User: How does a nanobody grip a site where small hydrophobic patches lie among charged side chains and exposed backbone? The target is a DUF3489 domain-containing protein from Sphingomonadales.

Target: MTKASKTASESVDLKAPVPKTKRAIVVALLSRPDGASLAEIVAATDWLAHTARAALTGLKKQGHVLSSVKNDGVRRYRITGGIAQ

Starting nanobody: QVQLVESGGGSVQAGGSLRLSCAASGSTLGAYGVGWFRQAPGKEREGVAALTPVFGQTYYADSVKGRFTVSLDNAKNTVYLQMNSLKPEDTALYYCAAASLARLRENPFGNMAYWGQGTQVTVSA

Predicted structure:
């Protein structure tokens, strides 16, 4: 009989908590290997699209290095360098 | 604008297993928080399992830890609940739900915006 429940329940998902600010959520999304599309940023934050675009611009101005690729008409953004917030 | 459809419910004897599926359309679940809830007759709906795919975090009610596993298949845009070692008290209508990550900053089971219609799980002694 395998009793993994106690160890699994406490330590199995010791990941960073959901960030408290929407900006930090965006940084987390863009820090993933596959990044995020604008639609995903909007979905995660409940922002309007123009607010999400402004946030991307703000990250660049603050020193984050962003890249993007367009696959099948959908652009995905990713933080590839710069300061971490 | 996410539509959620649950399937996989049914009847099983205690000790058995079932796997619930929640297929999503309208948007990709990878950018949401997703959860499973259940409601037994005469009781309030309670959170069972939740997942924040972006952060790789899973959360479980104490009553199901070690027995239930939540996961997401991004390619199929489907979230699963694997239920093992089922007990009669797991009998309930099971719902899939989703919300923006921003809504879940305080509680991974709170403020769900999109709900499926539910799938019944019945566990006989």

Reply: It has to cover the nonpolar surface while finding partners for the polar groups it buries. Every structure and binding outcome here is a computer prediction, not a measurement. Numbering is sequential along each chain, without an antibody scheme, and each variant is compared with the incumbent, the best design so far.

User: In the binder's CDR3, S100 lies against target A44 and hydrogen-bonds to D46, which R103 grazes. Tighter or looser binding after S100Y/R103L?

Reply: Much looser, by prediction, with no reliable placement on the target. Tyrosine may be too large for serine's spot, though removing a positive charge near D46 could also matter.

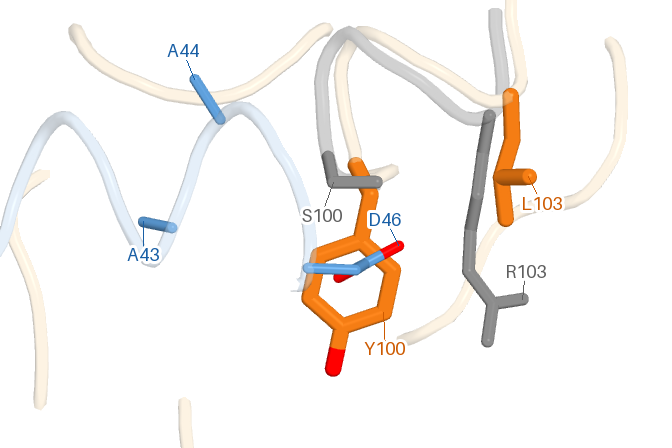
S100Y/R103L overlaid on the incumbent's pose near target A43, A44 and D46, with old side chains gray, new ones orange and target residues blue. Each close-up shows one of several predicted models, with close polar atoms joined by dashes; the text counts only contacts that most of the models share.

User: T58 in CDR2 skims target D13. A102 in CDR3 contacts target K22 and T45 and shares a backbone hydrogen bond with A44. What's the likely effect of T58H/A102L?

Reply: Likely a loss in binding, and the pose is uncertain. Leucine may crowd that close backbone approach, but histidine could contribute.

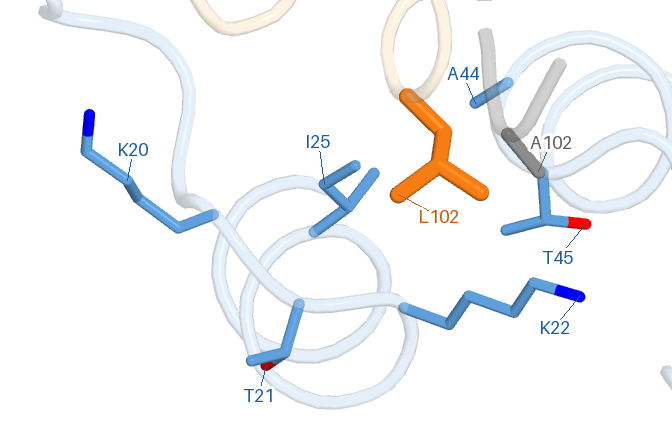
A102L near target K22, I25, A44 and T45.

User: R105 in CDR3 lies along target V18, P19, K20 and I25, hydrogen-bonding to K20's backbone. Assuming A102P/R105Y were built, would it beat the incumbent?

Reply: Probably not; it would fall far short, with no dependable pose. Proline lacks a backbone NH and could disrupt the pairing with target A44, while tyrosine cannot reproduce arginine's flexible reach.

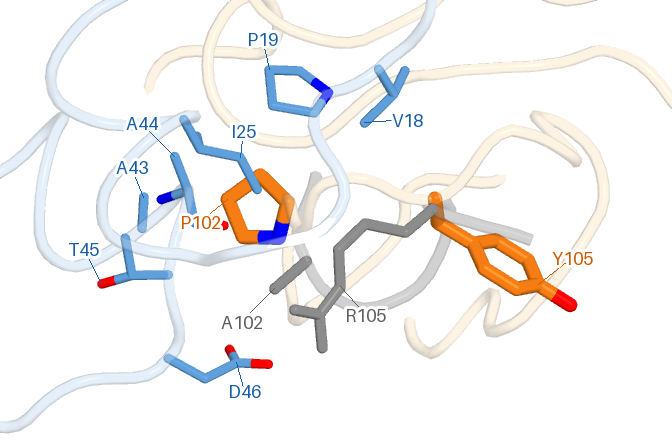
A102P/R105Y overlaid on the incumbent's pose near target V18, P19, I25 and A44.

User: T28 in CDR1 brushes target E40. L101 in CDR3 rests on target I25 and A44, also pairing with A44's backbone. Tighter or looser after T28I/L101F?

Reply: Far looser, the model suggests, and it settles on no convincing arrangement. The ring may not fit against the target's helices, although T28I's share is unknown.

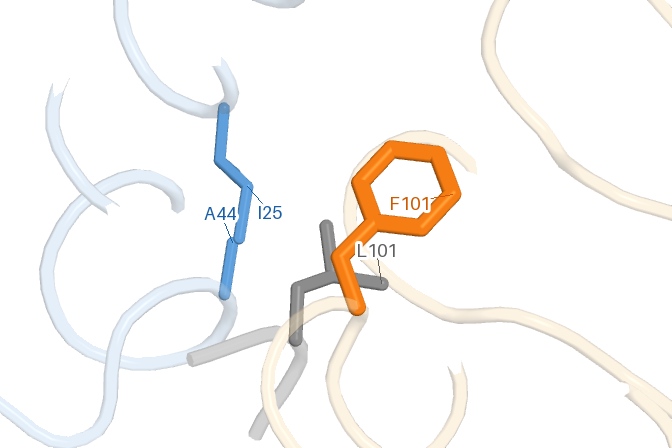
L101F beside target I25 and A44.

User: A31 in CDR1 touches target E40. What's the likely effect of A31Q/L101T?

Reply: Likely no real change. In a shifted pose, Q31 adds target A44, while T101 keeps I25 and the backbone bond. Preserving that bond may matter more than leucine's size, or the substitutions may offset each other.

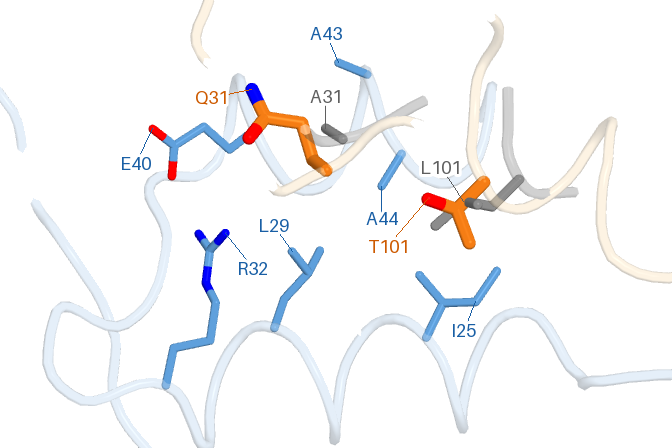
A31Q/L101T near target I25, E40 and A44.

User: T52 in CDR2 just reaches target V18. Would T52A/S100T, which also replaces the serine bonded to target D46, beat the incumbent?

Reply: Probably not; it would fall short. T100 keeps the bond and adds packing against target A43 and D46, but A52 makes no lasting contact and binder R105 loses V18. Weaker coverage of the target's loop may outweigh the additions.

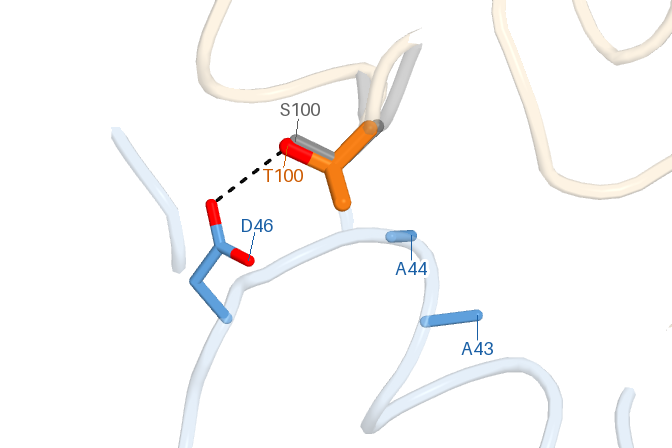
S100T beside target A43, A44 and D46.

User: In CDR2, V54 meets target L29, and F55 covers V18, P19 and A28. Tighter or looser after V54I/F55V?

Reply: Looser, in the model. The binder shifts and I54 adds target A28, but V55 only skirts P17 and P19. Valine is probably too short to replace the ring.

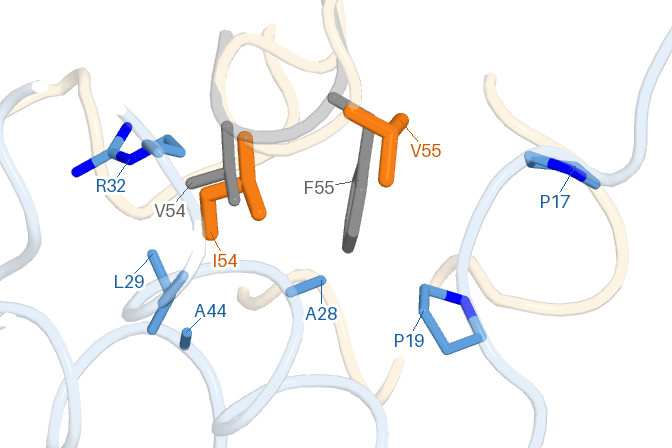
V54I/F55V near target P19, A28 and L29, with the old binder overlaid on the new pose.

User: What's the likely effect of V54E/R105A, replacing the contacts with target L29 and the V18–K20 stretch?

Reply: Likely a loss. The pose moves, and E54 keeps target L29 and forms a salt bridge with R32, while A105 retains only V18. The bridge may not repay the lost packing and the cost of stripping water from glutamate.

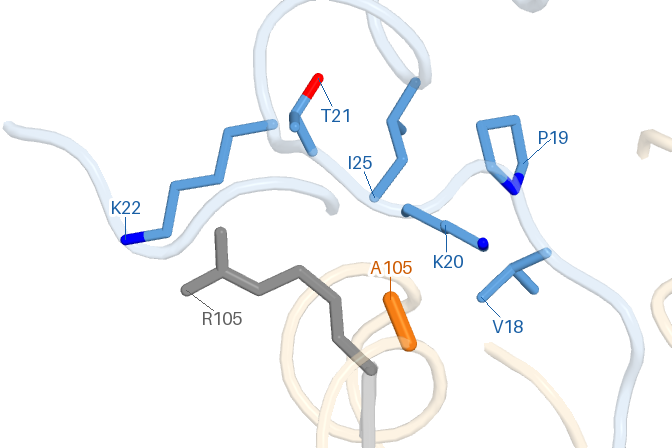
R105A near target V18, P19, K20 and I25.

User: P53 in CDR2 has no persistent contact, and E106 in CDR3 grazes target K20. If built, would P53F/E106D beat the incumbent?

Reply: Probably not; they'd be even. The binder repositions and D106 forms a salt bridge with target K20, while F53 finds no stable partner. An exposed ion pair may add little because water competes for both charges.

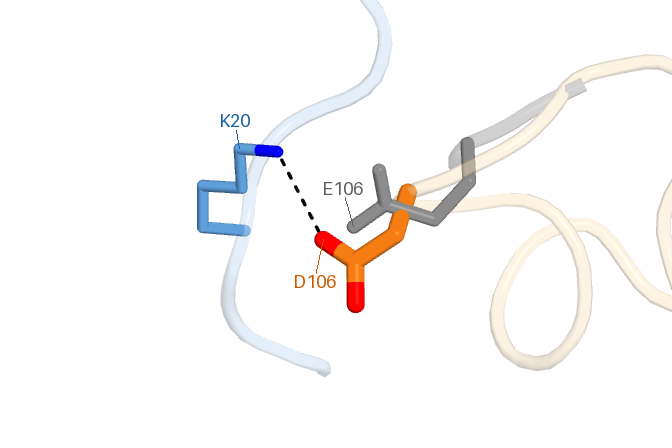
E106D beside target K20.

User: V54 sits by target L29, and A102 by K22 and T45. Tighter or looser after V54F/A102L?

Reply: Predicted to be much looser, without a trustworthy pose. Both variants carrying A102L lose, which suggests limited room there, though neither isolates it.

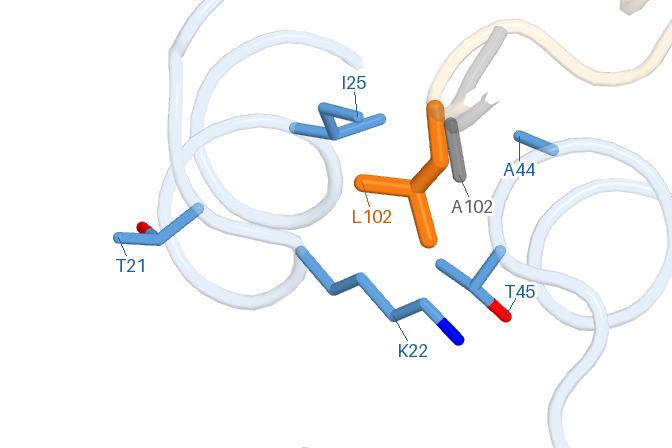
A102L overlaid on the incumbent's pose near target K22, A44 and T45.

User: R105 and E106 both face the target loop around K20. What's the likely effect of R105H/E106R?

Reply: Likely no real change. After a shift, H105 contacts only target K20, R106 brushes P17, and binder L101 picks up V18. Arginine at 105 therefore seems replaceable when its neighbours compensate.

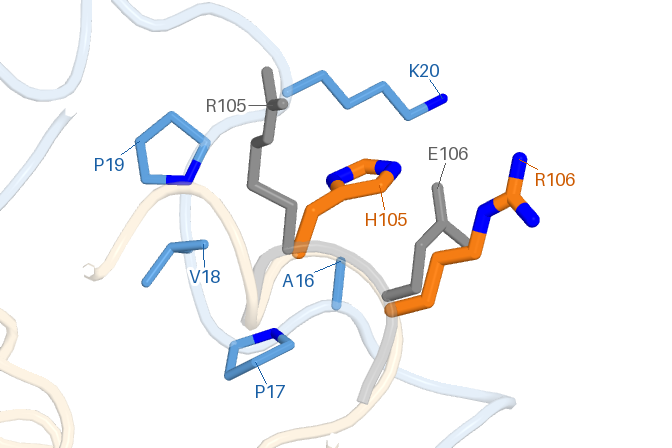
R105H/E106R near target P17, V18 and K20, with the old binder overlaid on the new pose.

User: F55 and R105 both cover target V18 and P19. Would F55L/R105S beat the incumbent?

Reply: Probably not; it would trail badly, and no credible pose emerges. Shrinking both side chains may leave that hydrophobic stretch uncovered.

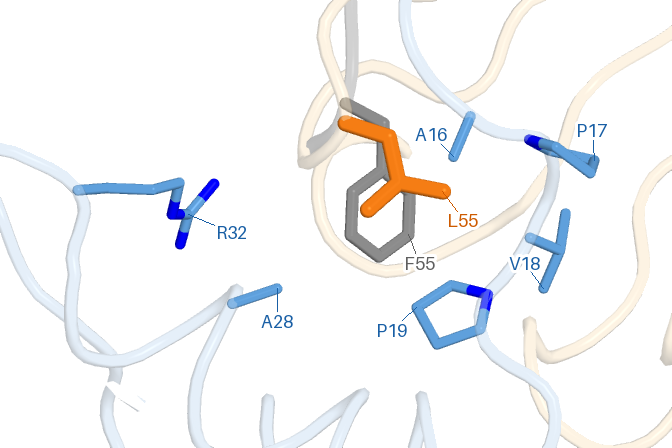
F55L near target V18, P19 and A28.

User: Take V54, on target L29, and F55, on V18, P19 and A28. Tighter or looser after V54L/F55Y?

Reply: Tighter, as predicted, so this becomes the incumbent. L54 spans target V18, A28 and L29, while Y55 keeps P19 and A28. The pose shifts: in CDR1, G30's backbone bonds to target R32 and A31 gains A43 and A44, although R105 loses its packing on V18 through K20. A longer aliphatic chain beside a retained ring plausibly fills the patch better, but the credit is shared.

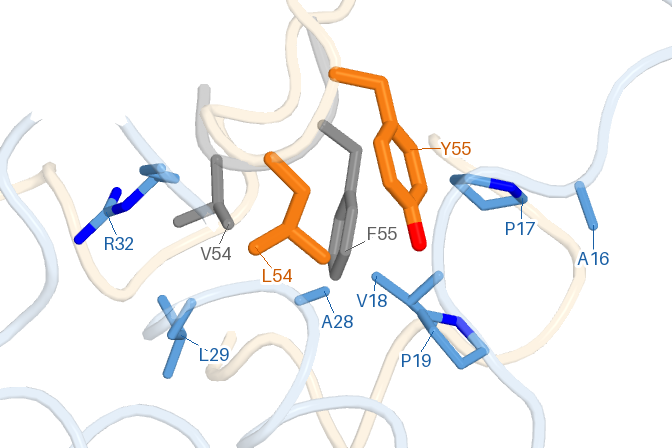
V54L/F55Y near target V18, P19, A28 and L29.

User: Q57 in CDR2 now only skims target K15, A16 and P17, and G110 in CDR3 has no regular contact. What's the likely effect of Q57R/G110A?

Reply: Likely a gain, and both substitutions carry forward. R57 hydrogen-bonds to target A16's backbone despite the nearby positive K15, while binder L54 loses V18. A110 stays off the target. The bond may help, or alanine may stiffen CDR3.

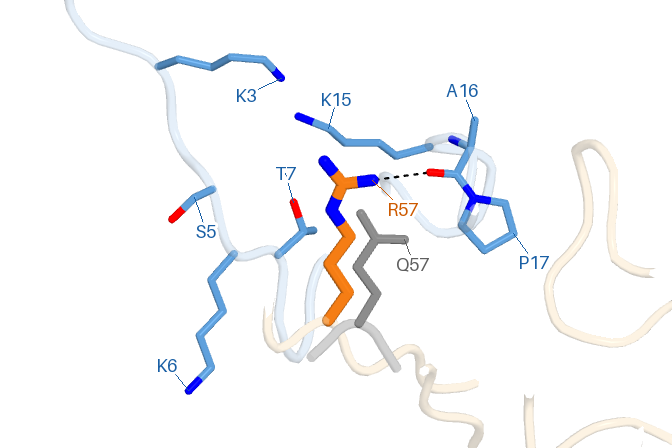
Q57R near target K15, A16 and P17.

User: Y59 in CDR2 rests on target P17, and R105 now merely grazes P17 and V18. Would Y59R/R105S beat the incumbent?

Reply: Probably not; it would fall far behind. R59 forms a salt bridge with target D13, but S105 loses touch and the binder moves. Binder P108 leaves target P17, L101 leaves L29, and P53's backbone loses its bond to R32. The ion pair apparently cannot replace those contacts.

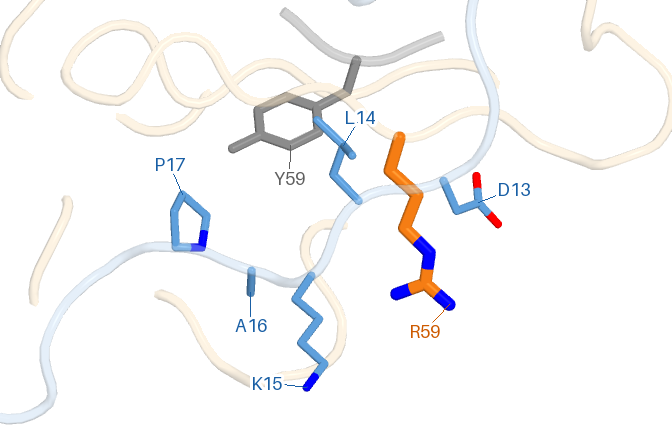
Y59R near target D13 and P17.

User: G30 bonds through its backbone to target R32, and E106 brushes A16, P17 and K20. Tighter or looser after G30R/E106V?

Reply: Looser is the prediction. R30 makes salt bridges with target D34 and E40 and bonds to G35's backbone, but approaches the positive R32 and R76. V106 only skims target K15 and P17. As the pose shifts, binder T28 loses its hydrogen bond to E40 and L101 loses L29. Repulsion and displacement may outweigh the bridges.

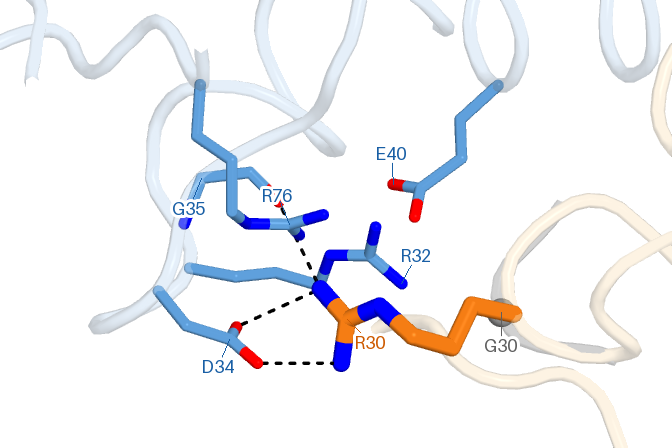
G30R among target R32, D34, E40 and R76.

User: Y59 lies on target P17, which N107 in CDR3 just reaches. What's the likely effect of Y59F/N107E?

Reply: Likely a loss. F59 moves onto target D13, L14 and A16, and E107 has no consistent contact. Binder T52 loses target P17, L104 loses V18, and R57 loses its A16 bond, despite gains elsewhere. Tyrosine's hydroxyl may help set the loop's position, though the added charge could also be responsible.

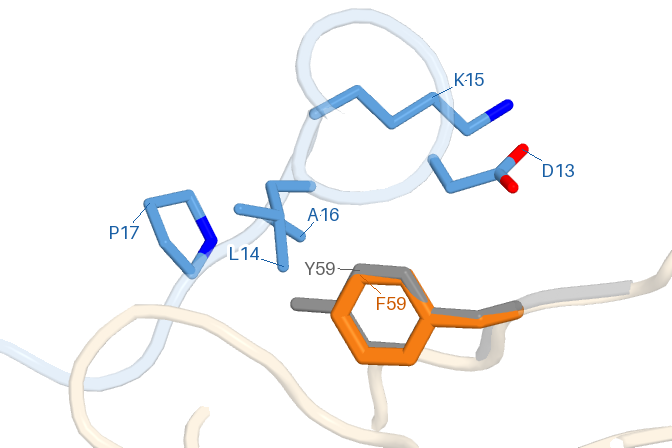
Y59F near target D13, L14, A16 and P17, with the old binder overlaid on the new pose.

User: Which design comes out best, and what does this target want?

Reply: The best carries V54L/F55Y/Q57R/G110A. It is predicted to bind far better than the start, with moderate confidence in its interface.

Final design: QVQLVESGGGSVQAGGSLRLSCAASGSTLGAYGVGWFRQAPGKEREGVAALTPLYGRTYYADSVKGRFTVSLDNAKNTVYLQMNSLKPEDTALYYCAAASLARLRENPFANMAYWGQGTQVTVSA

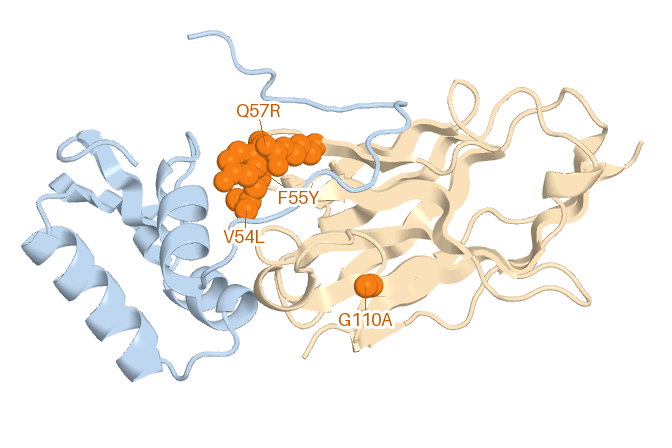
The final complex, with the target pale blue, the binder pale orange and changed side chains as orange spheres.

The predictions favor a compact CDR3 against the target's helices: serine at 100 bonding to D46, leucine at 101 covering V18, I25 and L29, and alanine at 102, with the backbones of 101 and 102 pairing with A44. In CDR2 they favor leucine at 54 against target A28 and L29, an aromatic ring at 55 over P19, arginine at 57 reaching A16's backbone, and tyrosine at 59 on P17, which binder T52, L104 and P108 also cover. In CDR1, T28 bonds to target E40, G30's backbone to R32, and A31 and Y32 lie against A43.

Because the substitutions come in pairs, the cautions are inferences: avoid extra bulk at binder 100 through 102, losing the ring at 55, very small residues at 105, and salt bridges gained at the expense of hydrophobic packing or backbone hydrogen bonds.